The starting design is an 83-residue minibinder that lays helices 1 and 3 against cytochrome c from Vibrionaceae.

Target sequence: MKNKLYLLGLLLPCFAWANNSSTIIESRQQAFSNIEQQLEKAEDTLDGKETNWSELTAIATKLQSASETLKHSFPEGSQTGSKASEKIWQDPEQFQQLMTKMDQGFIELYQASEQQNPSMAEEAIDSAQDTCRSCHRNYRSRW

Starting design: DDDEDDFIDELFRRRKRYRRAIRALLRSEPPSREELDAQIAAAREEFEQMAEEVLGNPELLAKVRADLDWLERQGAKARARLQ

In silico complex, binder last:
Amino acid sequence: MKNKLYLLGLLLPCFAWANNSSTIIESRQQAFSNIEQQLEKAEDTLDGKETNWSELTAIATKLQSASETLKHSFPEGSQTGSKASEKIWQDPEQFQQLMTKMDQGFIELYQASEQQNPSMAEEAIDSAQDTCRSCHRNYRSRW
Amino acid sequence: DDDEDDFIDELFRRRKRYRRAIRALLRSEPPSREELDAQIAAAREEFEQMAEEVLGNPELLAKVRADLDWLERQGAKARARLQ
């Protein structure tokens, strides 16, 4: 039916409300959602040697951009009003290790697309998806 | 709740398992047409079963339906390459 979710239009738009007040919470929620969508698209793009490498490179670039957003999206004091677990701020090293591992997966995906290496691309996607699921389960964010 | 999260996590693991199996088949030595068709049909049955398990959840159903669409595209591409 109507499938344009209200929040999707608000979270990643060229239409930042003109005066809107996009918050850090909305920004990180959109970045995680974008990562999930792009990883699914990357997986669908894989076709062995016949993979559309130009499309995969574009996807990897978007993933790295979302990862950069996330690296700075959890300042102290930003838990209130979000579904993020307080563990992110109580034990930040473990959380940051997961974010770094996810980002490394996106870098490896980009490298795989440059090398046109299907096995490397699949492993990068799988690793990033596993890391994303670990974040969901361990930190209870529904992004 | 934890039970719902466990179900969703298991569904995503099942989806990933079958998608990986199909990609591995397609990267190996080219299968016969009969073997390709059999593996595609078996995977279709598994995704159809998952779809039935999530009929009450439109978001999950859409993801499993997308898996089915992806599977049919993979099969069509692979069959075309076997000519």

The interface is mostly charge pairs. Binder Lys16, Arg19, Arg20, Arg23 and Arg27 on helix 1 face an acidic target surface that includes Glu43, Glu122, Asp126 and Asp130. Aspartates early in that helix meet target Arg137 and Arg142, while helix 3 reaches target Glu40, Asp44, Asp47 and Glu50. All structures and binding effects here are computed, not measured.

Each mutant is built on the best design so far, called the template.

## Mutant 1

Could phenylalanine in place of both Asp5 and Arg23 cost the binder some grip?

Result: Yes, the predicted grip loosens greatly. Asp5 pairs with target Arg142, and Arg23 with target Glu43 and Glu122. Phenylalanine cannot form these salt bridges, which may explain why no reliable binding arrangement emerges.

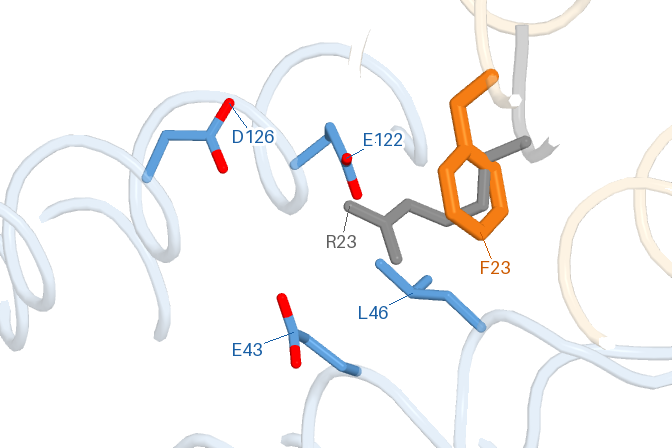
Phenylalanine (orange) in place of Arg23 (gray), with target Glu43, Leu46, Glu122 and Asp126 in blue. Here and below, any dashes link polar atoms that lie close in one sampled model; the text goes by what most predictions agree on, which may be fewer bonds.

## Mutant 2

Would proline in place of Asp6 and phenylalanine in place of Gln74 make a stronger or weaker candidate?

Result: Weaker, by prediction. Asp6's salt bridge to target Arg137 disappears, neither new residue keeps a steady contact, and the binder shifts. Proline may also disturb helix 1.

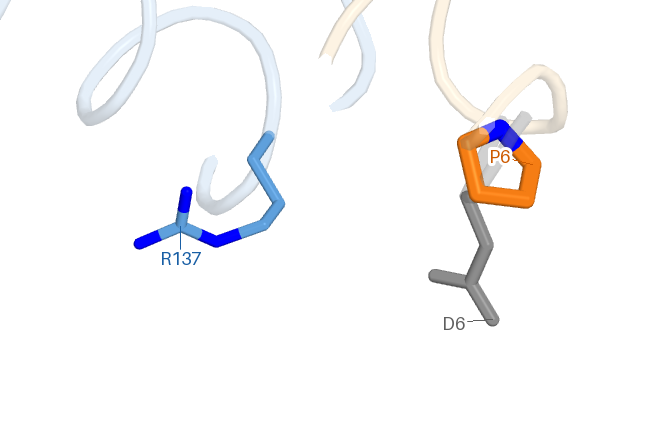
Proline in place of Asp6, with target Arg137.

## Mutant 3

Put glutamate in place of both Asp9 and Arg20: does mutant or template bind more tightly?

Result: The template is predicted to. Glu9 preserves the bridge to target Arg137, but Glu20 turns attraction to target Asp126 into repulsion, the likelier problem.

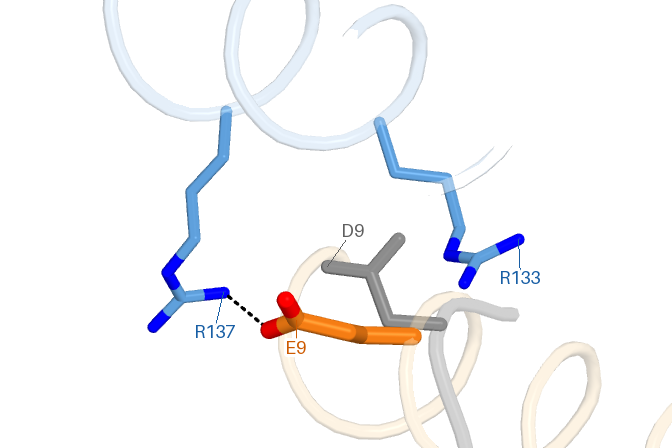
Glutamate in place of Asp9, with target Arg133 and Arg137.

## Mutant 4

Do tryptophan in place of Asp9 and lysine in place of Trp70 raise affinity?

Result: No, predicted affinity falls sharply. Asp9 bridges to target Arg137, and Trp70 rests against target Asp44. The mutant cannot be placed reliably, so either change could be responsible.

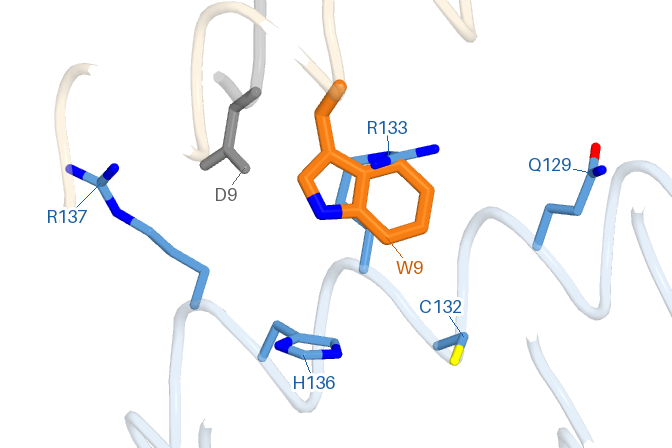
Tryptophan in place of Asp9, overlaid on the template's pose, with target Arg133, His136 and Arg137.

## Mutant 5

What would you anticipate from asparagine in place of Arg27 and arginine in place of Lys63?

Result: A predicted decline. On helix 3, Arg63 keeps the bridge to target Glu40 and adds target Glu36. That apparently cannot offset losing Arg27's bridge to target Glu122 and binder Arg23's packing against target Leu46.

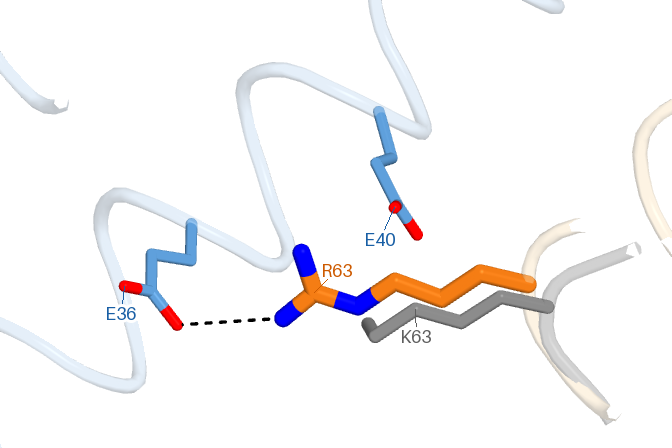
Arginine in place of Lys63, with target Glu36 and Glu40.

## Mutant 6

Could alanine in place of both Asp9 and Arg27 loosen the grip?

Result: Yes, the modelled grip loosens. Short, uncharged alanines give up the bridges to target Arg137 and Glu122, probably weakening both ends of helix 1's hold.

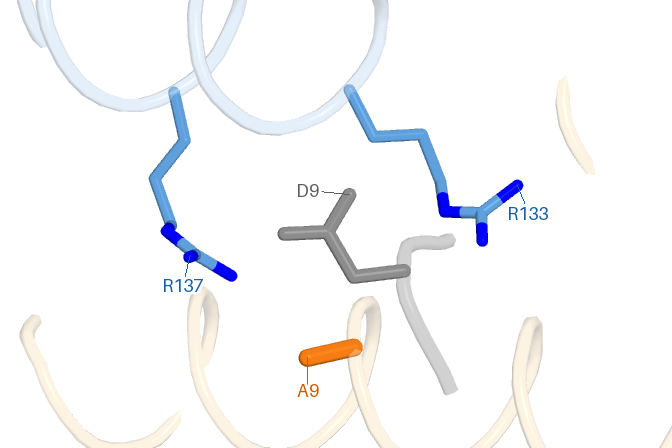
Alanine in place of Asp9, with target Arg133 and Arg137.

## Mutant 7

Would serine in place of Ala80 give a stronger or weaker binder?

Result: Neither; predicted binding seems equivalent. Neither side chain steadily engages the target from this helix 3 position. Binder Arg81 gains a bridge to target Glu50, but the template stays.

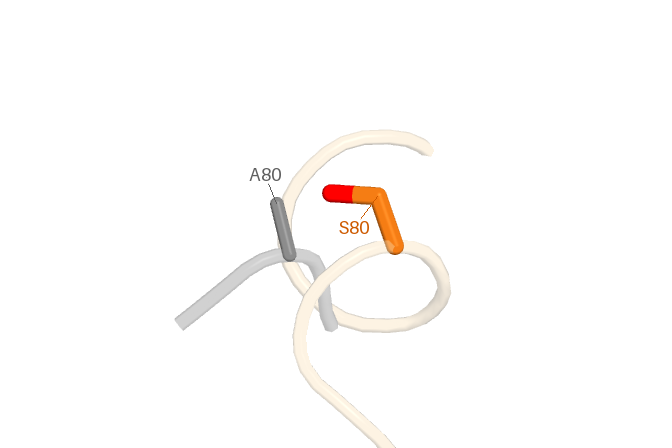
Serine in place of Ala80, with no target residue close enough to draw.

## Mutant 8

With arginine in place of Lys16 and phenylalanine in place of Arg23, which binds more tightly, mutant or template?

Result: The template, by a wide predicted margin. Lys16 pairs with target Asp130, and Arg23 with target Glu43 and Glu122; the mutant finds no dependable placement. Phe23 recurs from mutant 1, suggesting that its nonpolar ring suits these acids poorly.

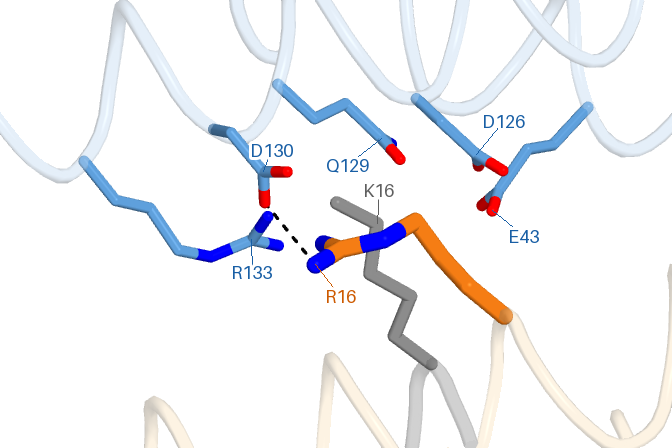
Arginine in place of Lys16, with target Asp126, Gln129 and Asp130.

## Mutant 9

Do glutamine in place of Asp2 and threonine in place of Lys16 improve affinity?

Result: No, computed affinity is about unchanged, so the template stays. Thr16 loses lysine's hold on target Asp126 and Asp130, but binder Arg20 picks up similar contacts, and Gln2 hydrogen-bonds to target Arg142. These gains may compensate.

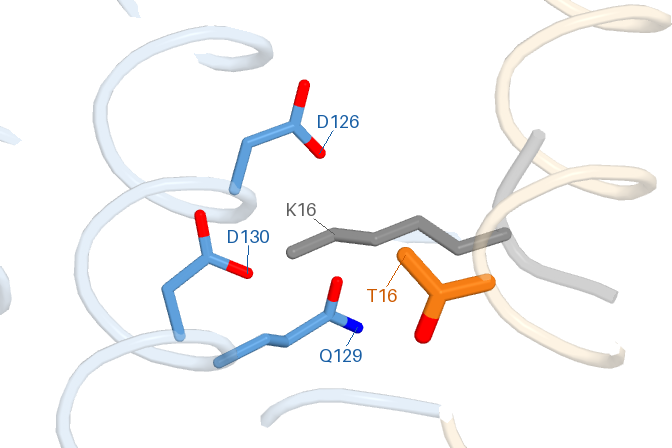
Threonine in place of Lys16, with target Asp126, Gln129 and Asp130.

## Mutant 10

What would you expect from tryptophan in place of Asp5 and glutamine in place of Asp67?

Result: A predicted improvement, and this becomes the template. Position 5 trades its bridge to target Arg142 for a broad ring lying against target His136 and Arg137. Position 67 has no steady contact either way. The binder also shifts, pairing its Arg15 with target Glu43 and its Arg19 with target Asp126. Neither change can be credited alone.

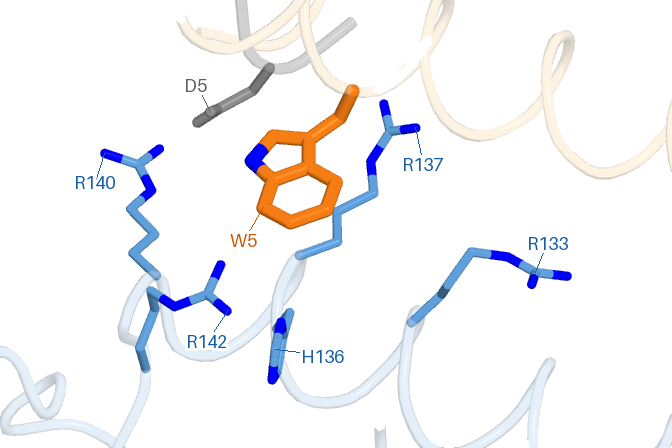
Tryptophan in place of Asp5, with target His136, Arg137 and Arg142.

## Mutant 11

Could asparagine in place of Arg23 and lysine in place of Arg73 cost some grip?

Result: No, the predicted grip tightens, and both changes join the template. Asn23 hydrogen-bonds to target Glu122, replacing arginine's salt bridge and backbone hydrogen bonds. Lys73 drops a bridge to target Glu40, while binder Arg81 settles against target Glu50. These contacts do not readily explain the gain.

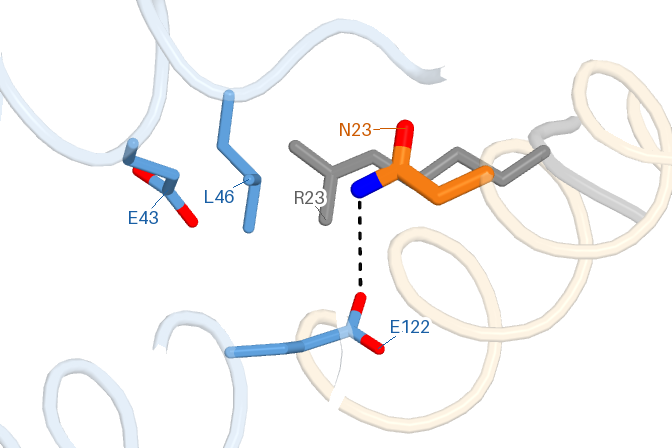
Asparagine in place of Arg23, with target Glu43, Leu46 and Glu122.

## Mutant 12

Would tyrosine in place of Phe12 and lysine in place of Asn23 strengthen or weaken the candidate?

Result: It is predicted to be much weaker. Tyr12 leans on target Arg133 as phenylalanine does, but Lys23 leaves target Glu122 for the backbone of target Leu46. Binder Arg19 also loses its bridge to target Asp126, so a disturbed polar network may be responsible.

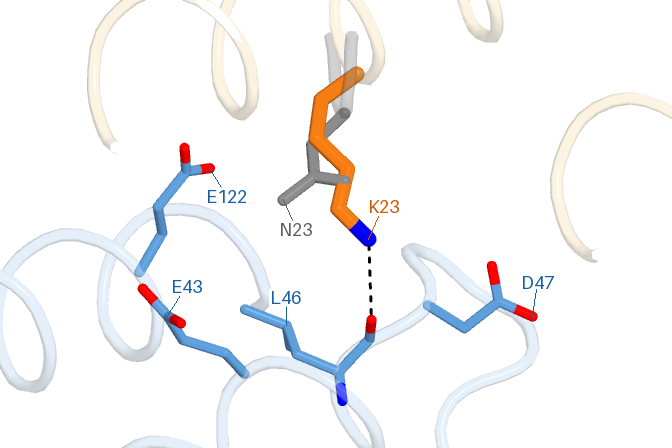
Lysine in place of Asn23, with target Leu46 and Glu122.

## Mutant 13

Put glutamine in place of Asp6 and valine in place of Arg27: which binds more tightly, mutant or template?

Result: The template, by far, in the prediction. Target Arg137 loses its bridges from binder positions 2 and 6, and short Val27 only grazes target Gly48, where arginine makes contact. Both losses plausibly contribute.

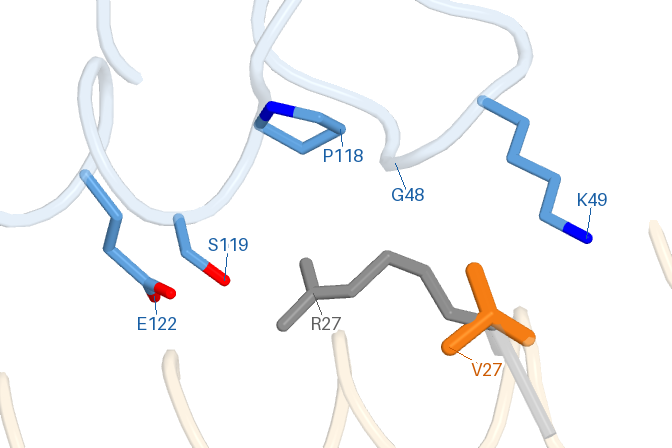
Valine in place of Arg27, with target Gly48, Lys49 and Pro118.

## Mutant 14

Do alanine in place of Arg19 and lysine in place of Arg27 increase affinity?

Result: No, predicted affinity drops steeply, and the binder's placement becomes uncertain. Arg19 links target Glu43 and Asp126, while Arg27 touches target Gly48. Since lysine preserves the charge, losing Arg19 is the likelier cause, though it is not tested alone.

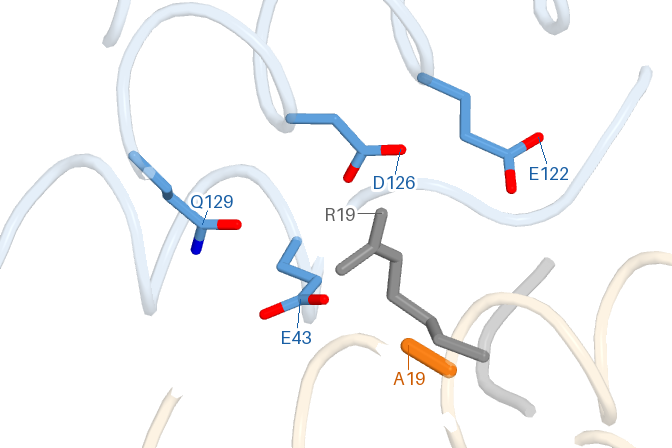
Alanine in place of Arg19, with target Glu43, Glu122 and Asp126.

## Mutant 15

If you tried glutamine in place of Arg20, what would you anticipate?

Result: A decline in predicted binding. Arg20 lies against target Glu122 and bridges to target Asp126; glutamine offers only a hydrogen bond to the latter. This lone change, consistent with mutant 3, suggests that positive charge matters here.

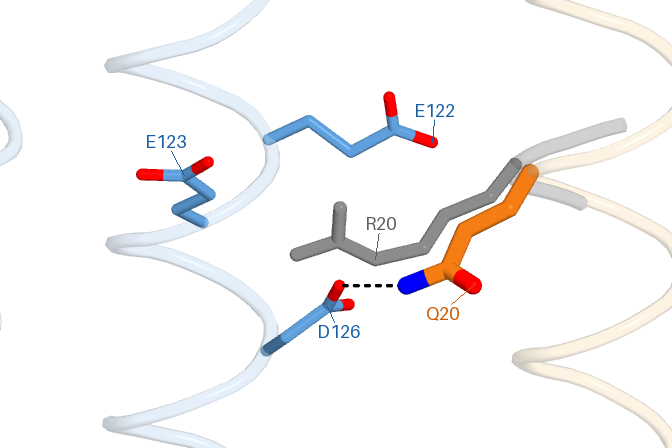
Glutamine in place of Arg20, with target Glu122, Glu123 and Asp126.

## Mutant 16

Could aspartate in place of Trp5 cost the binder some grip?

Result: No, the modelled grip stays about the same, and the template keeps Trp5. Aspartate still touches target Arg137, although contact with target His136 and binder Asp2's salt bridge disappear. The ring seems dispensable here, which cautions against crediting it for mutant 10.

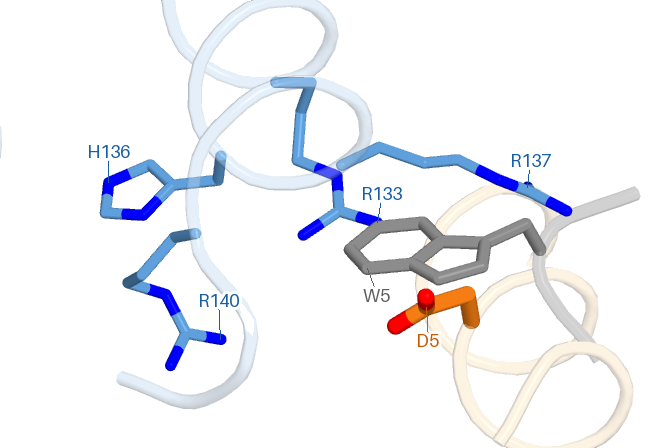
Aspartate in place of Trp5, with target Arg133, His136 and Arg137.

## Mutant 17

Would tryptophan in place of Arg27 make a stronger or weaker candidate?

Result: Stronger, the prediction suggests, and Trp27 joins the template. Arginine rests only on target Gly48, whereas tryptophan also covers target Lys49 and Pro118. Its large, flat ring probably buries more surface between that loop and the neighbouring helix.

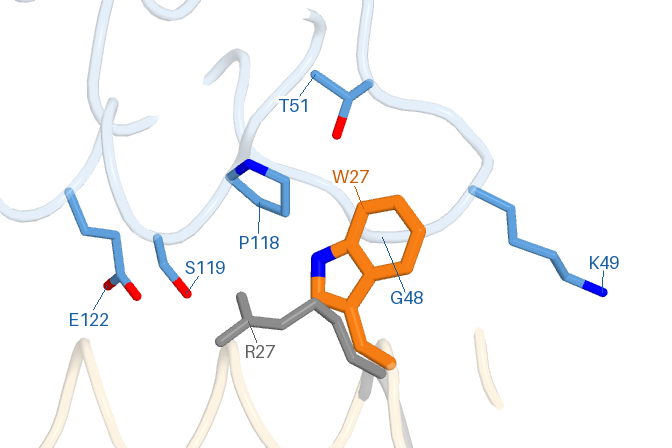
Tryptophan in place of Arg27, with target Gly48, Lys49 and Pro118.

## Mutant 18

With aspartate in place of Trp5 and tyrosine in place of Arg15, does mutant or template bind more tightly?

Result: The template, as computed. Asp5 gains a bridge to target Arg133 but loses target His136, and Tyr15 exchanges a salt bridge with target Glu43 for a hydrogen bond and packing. Since Asp5 alone is about neutral in mutant 16, losing Arg15 is the likelier cost.

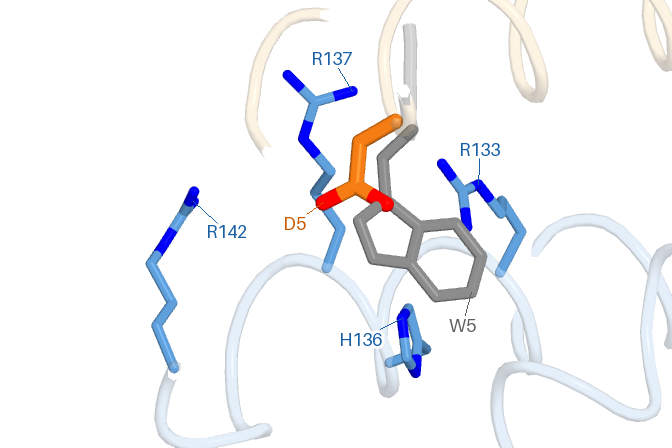
Aspartate in place of Trp5, the old binder overlaid on the new pose, with target Arg133, His136 and Arg137.

## What this target wants

Mutant 17 is the best design, predicted to bind far better than the start. It carries five changes: Trp5, Asn23, Trp27, Gln67 and Lys73.

Final design: DDDEWDFIDELFRRRKRYRRAINALLWSEPPSREELDAQIAAAREEFEQMAEEVLGNPELLAKVRAQLDWLEKQGAKARARLQ

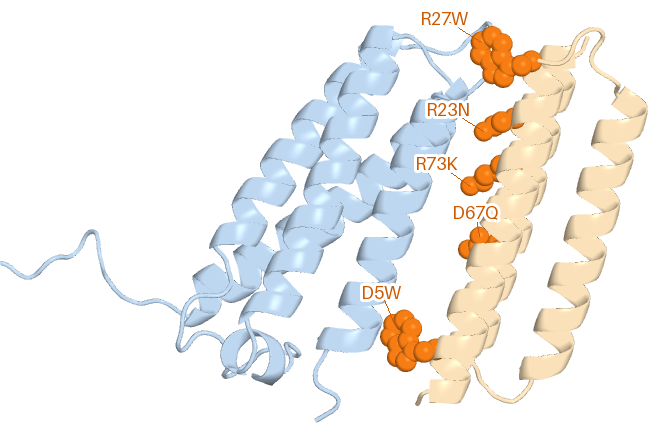
The final complex, with the target pale blue, the binder pale orange and the changed side chains as orange spheres.

The predictions favor a helix 1 whose charges complement the target's. Binder acids at positions 2, 6 and 9 surround target Arg137, and Phe12 rests on target Arg133. Arginines at 15, 19 and 20 meet target Glu43, Glu122 and Asp126, with the most direct evidence for Arg20. Farther along, the predictions favor tryptophan at 27 against target Gly48, Lys49 and Pro118 and, less certainly, small polar asparagine at 23. Helix 3 adds polar and basic support, with Gln74, Lys77 and Arg81 facing target Asp44, Asp47 and Glu50.

Binder positions 5, 16 and 80 appear to tolerate some change. The predictions argue against neutralizing or reversing the charge at 20. From paired changes only, they also discourage removing the charges at 6, 9, 15 or 19, placing phenylalanine or lysine at 23, and putting a small side chain at 27.